Scientist: The target is the hydrogenase maturation peptidase HycI from Chloroflexota: MPRVAFVGIGNEFNADDCVGPLIARKLAAKLKPRENVLILDAGTAPENFSGTLRKFQPDLVVLIDAVDMEQPVGTIAWLPWDAVEGMDAFTHGLPPSVLGAYLRQELGCEVGILGIQPASLTFDQPPAREVIASVTRMMGRIIKILNYQNY

The starting antibody Fv, numbered sequentially along each chain, is: VH: EVQLQQSGPGLVKPSQTLSLTCAISGDSINDASMAWNWIRQSPSRGLEWLGRTFPFYHGYNDYAVSVKSRITINPDTSKNQFSLQLNSVTPEDTAVYYCARVNISGDSSEPGLALGVWGQGTMVTVSS VL: QAVVTQPASVSGSPGQSITISCTGTSSAIGYSGYISWYQQHPGKAPKLIIYEVSKRPSGISYRFSGSKSGNTASLTISGLQAEDEANYYCSSYSYHISFGGGTKVTVL

Predicted complex (target, then binder):
Amino acid sequence: MPRVAFVGIGNEFNADDCVGPLIARKLAAKLKPRENVLILDAGTAPENFSGTLRKFQPDLVVLIDAVDMEQPVGTIAWLPWDAVEGMDAFTHGLPPSVLGAYLRQELGCEVGILGIQPASLTFDQPPAREVIASVTRMMGRIIKILNYQNY
Amino acid sequence: EVQLQQSGPGLVKPSQTLSLTCAISGDSINDASMAWNWIRQSPSRGLEWLGRTFPFYHGYNDYAVSVKSRITINPDTSKNQFSLQLNSVTPEDTAVYYCARVNISGDSSEPGLALGVWGQGTMVTVSS
Amino acid sequence: QAVVTQPASVSGSPGQSITISCTGTSSAIGYSGYISWYQQHPGKAPKLIIYEVSKRPSGISYRFSGSKSGNTASLTISGLQAEDEANYYCSSYSYHISFGGGTKVTVL
Repeated sequence: MPRVAFVGIGNEFNADDCVGPLIARKLAAKLKPRENVLILDAGTAPENFSGTLRKFQPDLVVLIDAVDMEQPVGTIAWLPWDAVEGMDAFTHGLPPSVLGAYLRQELGCEVGILGIQPASLTFDQPPAREVIASVTRMMGRIIKILNYQNY
Repeated sequence: EVQLQQSGPGLVKPSQTLSLTCAISGDSINDASMAWNWIRQSPSRGLEWLGRTFPFYHGYNDYAVSVKSRITINPDTSKNQFSLQLNSVTPEDTAVYYCARVNISGDSSEPGLALGVWGQGTMVTVSS
Repeated sequence: QAVVTQPASVSGSPGQSITISCTGTSSAIGYSGYISWYQQHPGKAPKLIIYEVSKRPSGISYRFSGSKSGNTASLTISGLQAEDEANYYCSSYSYHISFGGGTKVTVL
């Protein structure tokens, strides 16, 4: 079975930027431990987890983050790791394209981004209801896919 | 404690390459939590971000669209410095050039995602 | 190509409060948590005075405060003093870094 790592990225205190950490924590709470699945709440410092990922030896790393795709709030999209270059209002100081390139080179894995369109990234505000609904849908889809592929 | 010291010629002829260096003391540029930037300032365009390098991430670069075809930023971790090269300059490239550091880590109480530490600036005039 | 817009100048008398606006798009300001402000005296490099909309770095006077409402970020200087006479720049940190055109503050 391919080895998959889900990495939640974002600032849980900045409104819709909480989606990555939130999904990671919810997945970890709902899934039994599986040898070929790793779930990380990386917060705002995904660069600190390269050692953990190297030890796990993934075939695929899925970065989960809020991405301004100029789409309706709550839109969910799968993006190639290099497709987000130049997208505005990205929520993390280390661009996913830089992190993605680094991980691919260092680990020999594939990297993709599972993005959610935010309404707000403002400090000390709650996430939008539409975004929370999308978190629920995304989590359900991830669990369904993992079960279908017999993870 | 962290200081950025710039060097390089202040006069460059049109069509030549502008070349500047920023040396860092008090910390290493090879840091997973830092990005190293070049900015310039002119009366006509104000402050303008030119690009950045991520030395820890194999020196990957990210450049402003306006200069992307002409710019190169190179880290040199052995000398703890990073450079700017801007090819084929014109008088419109006349500006004060600054290097600056951004803390990209969210797990620090220090200012993040802002230009927290600046070099002293280098006036570069492009003229015959 | 200014993604964010500032007034060219603002003036006030010593002891008064002044506010500088920084207006942009929803992506540049509205849902960005990473708005910063810089003070620049003549001949010197810019100095960070506000980050993340409203936070002050160590050593920055409490007279400087930041806020945001909708697509407008604001820098307020209370108790205006002669040394506050400088240029002030807002900046939006998103994928790239954008600067406003700057605001000259004159202390009357």

Colleague: All structures and outcomes here come from comparing computed predictions, not from measurements.

Scientist: Is binding stronger or weaker with heavy H58→Y/light Y95→L?

Colleague: About equal, by prediction. Heavy Y58 keeps histidine's hydrogen bond to target E106. Light L95 still meets target P95 but loses E85, G86 and M87. The parent stays.

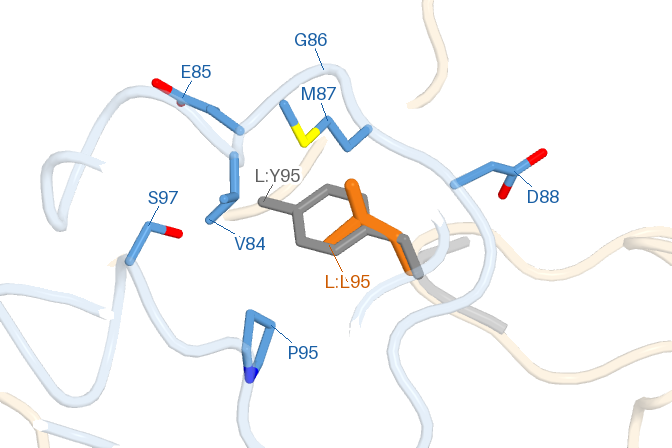
Light Y95→L near target E85, G86 and P95, with the old side chain gray, the new orange and target residues blue. In every panel, a dashed line is a polar contact in that particular model; the text counts only contacts that most of the models share.

Scientist: Does heavy A32→S/Y57→I make a better binder, a worse one or an equivalent?

Colleague: Far worse in the prediction, with no reliable placement. The parent's heavy Y57 lies against target E47, L94, V98 and Y102, while heavy A32 only grazes E47. Losing the ring is the likelier cause, though neither swap is isolated.

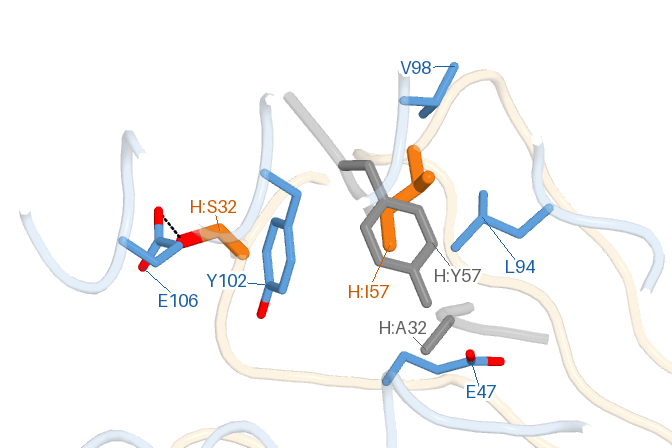
Heavy A32→S/Y57→I near target E47, L94, V98 and Y102.

Scientist: Would heavy F54→W/Y57→W raise or lower binding?

Colleague: Neither is expected. Both tryptophans keep the old contacts, and heavy W57 adds target L99, although heavy D107 loses its hydrogen bond to target N48. This largely hydrophobic patch seems to accept bigger rings.

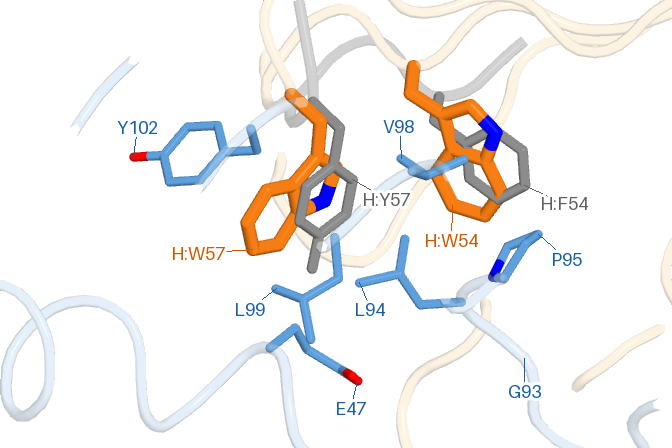
Heavy F54→W/Y57→W beside target L94, V98, L99 and Y102.

Scientist: Does light S27→R/S32→N raise binding?

Colleague: It does, as modelled, and this mutant becomes the parent. Light S27 only skimmed the target; arginine forms salt bridges with target D68 and E70 and rests against D88. Light N32 merely brushes target T91, so charge pairing probably explains the gain.

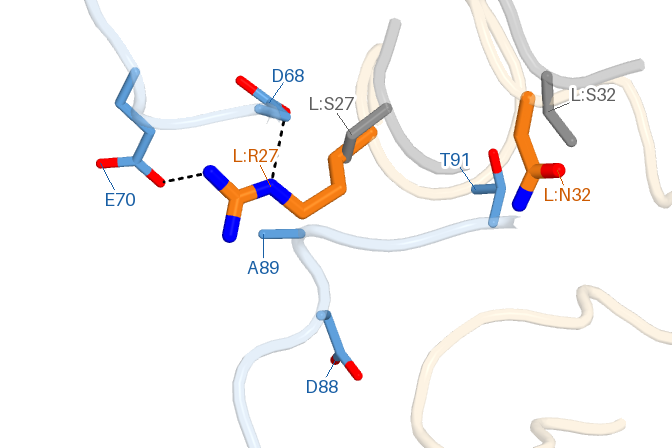
Light S27→R/S32→N near target D68, E70, D88 and T91.

Scientist: Stronger or weaker with heavy Y57→V/G106→N?

Colleague: Predicted binding is far weaker, and the pose is uncertain. Heavy G106 sat by target T44, where asparagine might crowd. Valine, like isoleucine, may also be unable to cover the patch under heavy Y57.

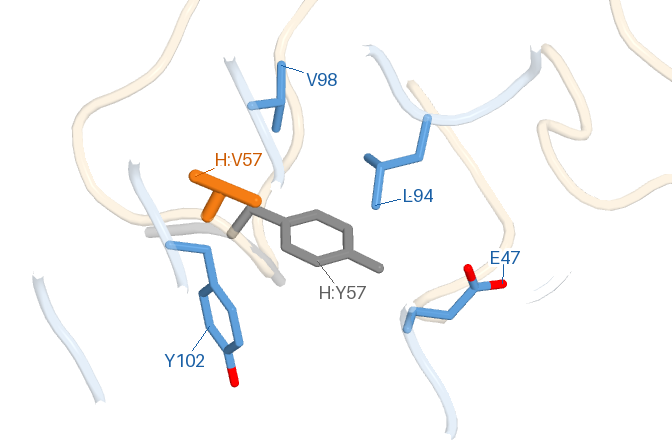
Heavy Y57→V laid onto the parent's pose, near target L94, V98 and Y102.

Scientist: How does heavy L113→I/light Y93→L rate: better, worse or equivalent?

Colleague: Equivalent, computationally. Heavy I113 keeps the contact with target G93, and light L93 gives up only faint contacts with target T91, H92 and G93.

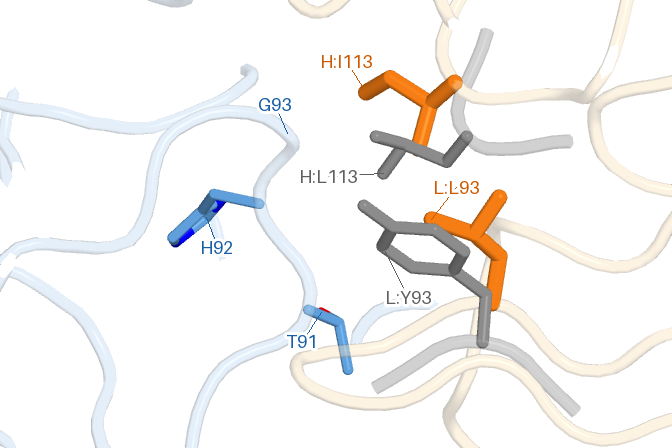
Heavy L113→I/light Y93→L beside target T91, H92 and G93.

Scientist: Should heavy S33→D/light S94→G raise or lower binding?

Colleague: Lower it, the prediction says. Heavy D33 puts negative charge beside target E47, and light G94 loses serine's hydrogen bond to target D88. Hydrogen bonds from heavy Y60 and D107 also disappear, so several losses could contribute.

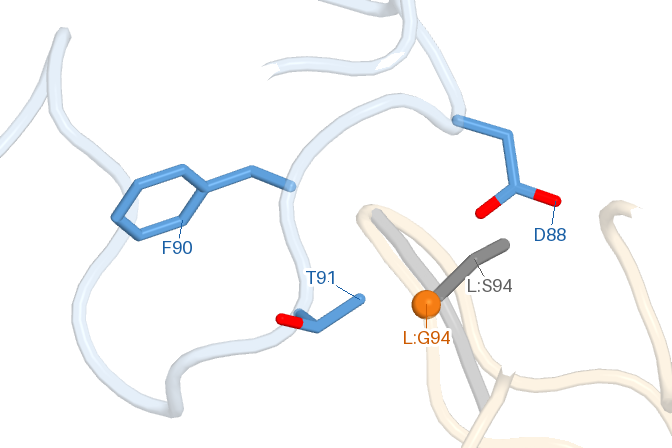
Light S94→G near target D88, F90 and T91.

Scientist: Does heavy S105→Y/light Y95→D raise binding?

Colleague: No, modelled binding falls sharply, leaving no dependable pose. Heavy S105 hydrogen-bonded to target E47, and light Y95 lay against target E85, G86, M87 and P95. Aspartate may be repelled by this acidic neighborhood, where leucine was tolerated, but the bulkier heavy Y105 could also hurt.

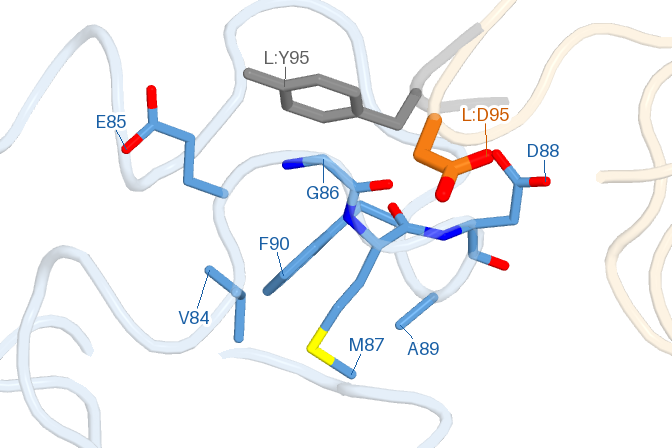
Light Y95→D laid onto the parent's pose, near target E85, M87 and D88.

Scientist: Is heavy G112→Y/light H96→Y stronger or weaker?

Colleague: Stronger by prediction, and both swaps carry forward. Neither old residue held a steady contact. Now heavy Y112 reaches target T44 and light Y96 covers target G86, so the rings plausibly help by widening the interface.

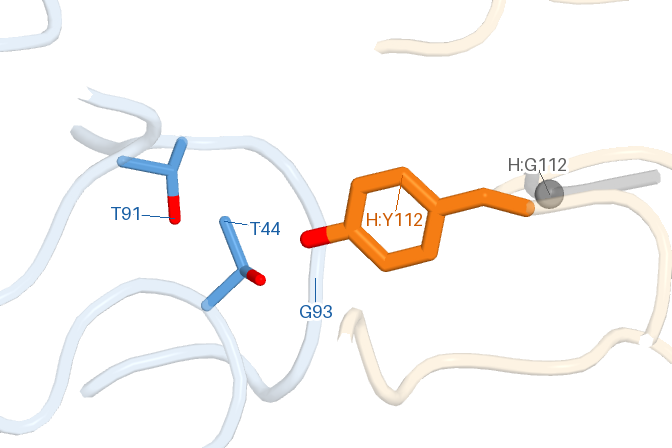
Heavy G112→Y near target T44, T91 and G93.

Scientist: Better, worse or equivalent with light G30→M/K55→R?

Colleague: Equivalent, as computed. Light M30 hydrogen-bonds to target T122, but through its backbone, and neither lysine nor arginine at light 55 steadily engages the target here.

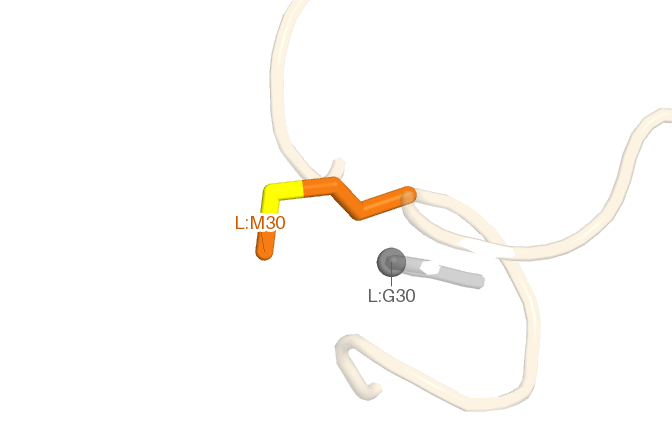
Light G30→M, with no target residue close enough to draw.

Scientist: Would heavy L113→P/light Y31→I raise or lower binding?

Colleague: It is expected to raise it, giving a new parent. Heavy P113 stays against target G93. Light I31 loses tyrosine's hydrogen bond to target D68 but adds A119 to its contacts with S120 and L121, suggesting that this loop suits an aliphatic side chain. Light R27 also gains a hydrogen bond to the target D68 backbone, and light E52 to target N14.

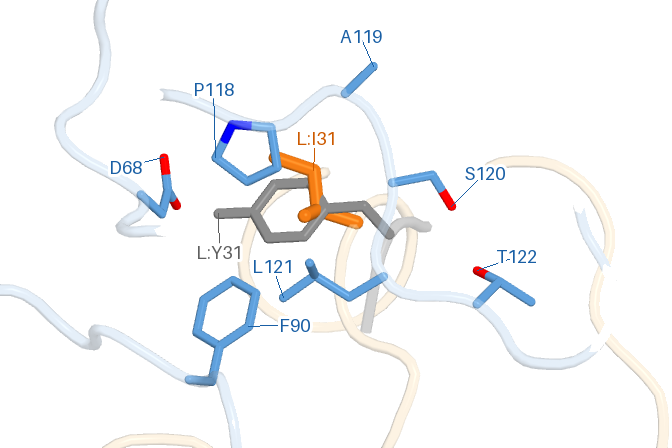
Light Y31→I beside target D68, A119, S120 and L121.

Scientist: Does heavy S105→G/light I31→Y raise binding?

Colleague: No, it lowers predicted binding. Heavy G105 loses the hydrogen bond to target E47. Light Y31 regains its bond to target D68 but gives up A119. That fits a preference for isoleucine, although the lost serine may share the blame.

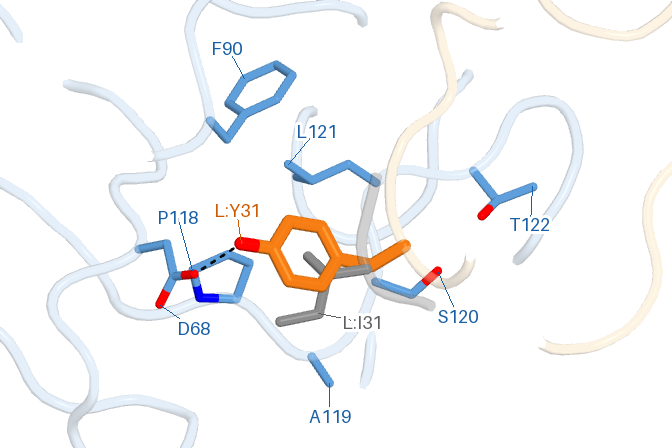
Light I31→Y beside target D68, A119, L121 and T122.

Scientist: Stronger or weaker for heavy D107→E/light Y96→R?

Colleague: Neither; the predictions are about level. Heavy E107 preserves the contact with target A45 and the hydrogen bond to N48. Light R96 only brushes target G86 and D88, where tyrosine sat snugly. The contacts don't explain why that costs so little.

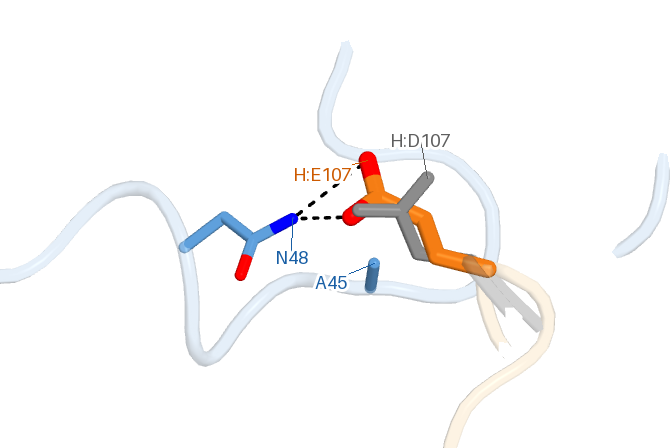
Heavy D107→E beside target A45 and N48.

Scientist: How would you rate heavy A32→G/Y112→E as a binder?

Colleague: Far worse by prediction, with no trustworthy pose. Heavy A32 leaned on target E47, while heavy Y112 covered target T44 and G93 and hydrogen-bonded to the G93 backbone. Earlier parents docked with glycine at heavy 112, so the added charge or a looser loop at heavy G32 may matter beyond the missing ring.

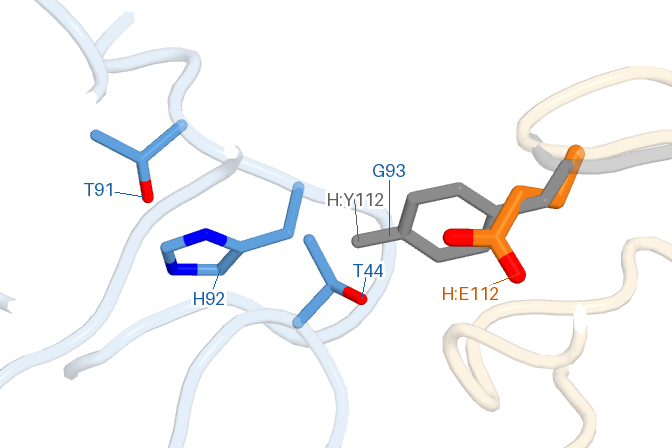
Heavy Y112→E laid onto the parent's pose, near target T44, H92 and G93.

Scientist: Would heavy H58→Y/light I31→M raise or lower binding?

Colleague: Expected binding hardly moves. Heavy Y58 again keeps the bond to target E106. Light M31 shifts toward target D68 and P118 while retaining A119 and the backbone hydrogen bond with L121, so another nonaromatic hydrophobic residue seems to serve.

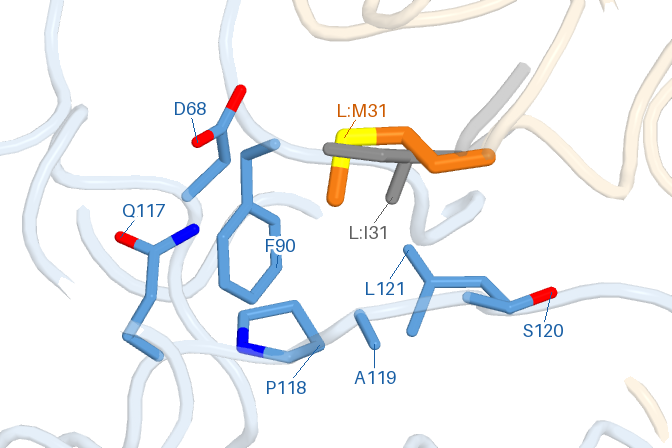
Light I31→M near target D68, P118, A119 and L121.

Scientist: Does light R27→N/Y96→L raise binding?

Colleague: No, computed binding drops steeply. Light N27 loses the salt bridges with target D68 and E70, and light L96 lets go of target G86 and D88. Since weaker contact at light 96 was tolerated with arginine, the salt bridges are probably the larger loss.

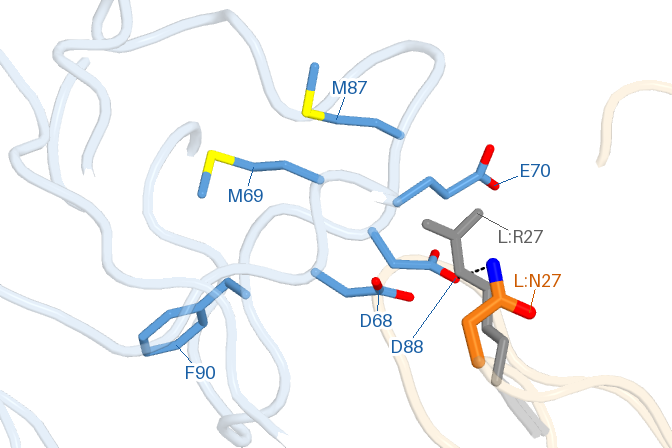
Light R27→N near target D68, E70 and D88.

Scientist: Which design is best overall?

Colleague: The current parent, with heavy G112→Y/L113→P and light S27→R/Y31→I/S32→N/H96→Y, is predicted to bind far better than the start: VH: EVQLQQSGPGLVKPSQTLSLTCAISGDSINDASMAWNWIRQSPSRGLEWLGRTFPFYHGYNDYAVSVKSRITINPDTSKNQFSLQLNSVTPEDTAVYYCARVNISGDSSEPYPALGVWGQGTMVTVSS VL: QAVVTQPASVSGSPGQSITISCTGTSRAIGINGYISWYQQHPGKAPKLIIYEVSKRPSGISYRFSGSKSGNTASLTISGLQAEDEANYYCSSYSYYISFGGGTKVTVL

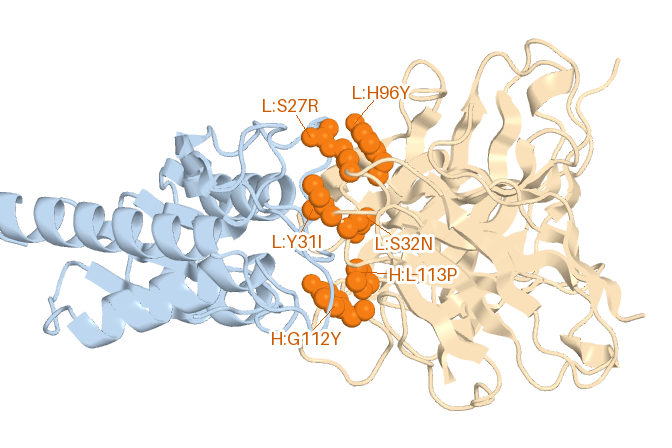
The final complex, with the target pale blue, the binder pale orange and side chains changed from the start as orange spheres.

Scientist: What does this target want from a binder?

Colleague: The predictions favor aromatics at heavy 54 and 57 over the patch formed by target L94, P95, V98 and Y102, and arginine at light 27 facing target D68 and E70. They also favor isoleucine or methionine at light 31 by target A119, and tyrosine at heavy 112 against target T44 and G93. Light 96 accepts tyrosine or arginine.

Hydrogen-bonding side chains look worth keeping at heavy 58, 105 and 107 and light 94, which meet target E106, E47, N48 and D88 respectively. The predictions disfavor small branched residues at heavy 57, and new acids at heavy 33, heavy 112 or light 95. Because the swaps came in pairs, each single-position preference remains an inference.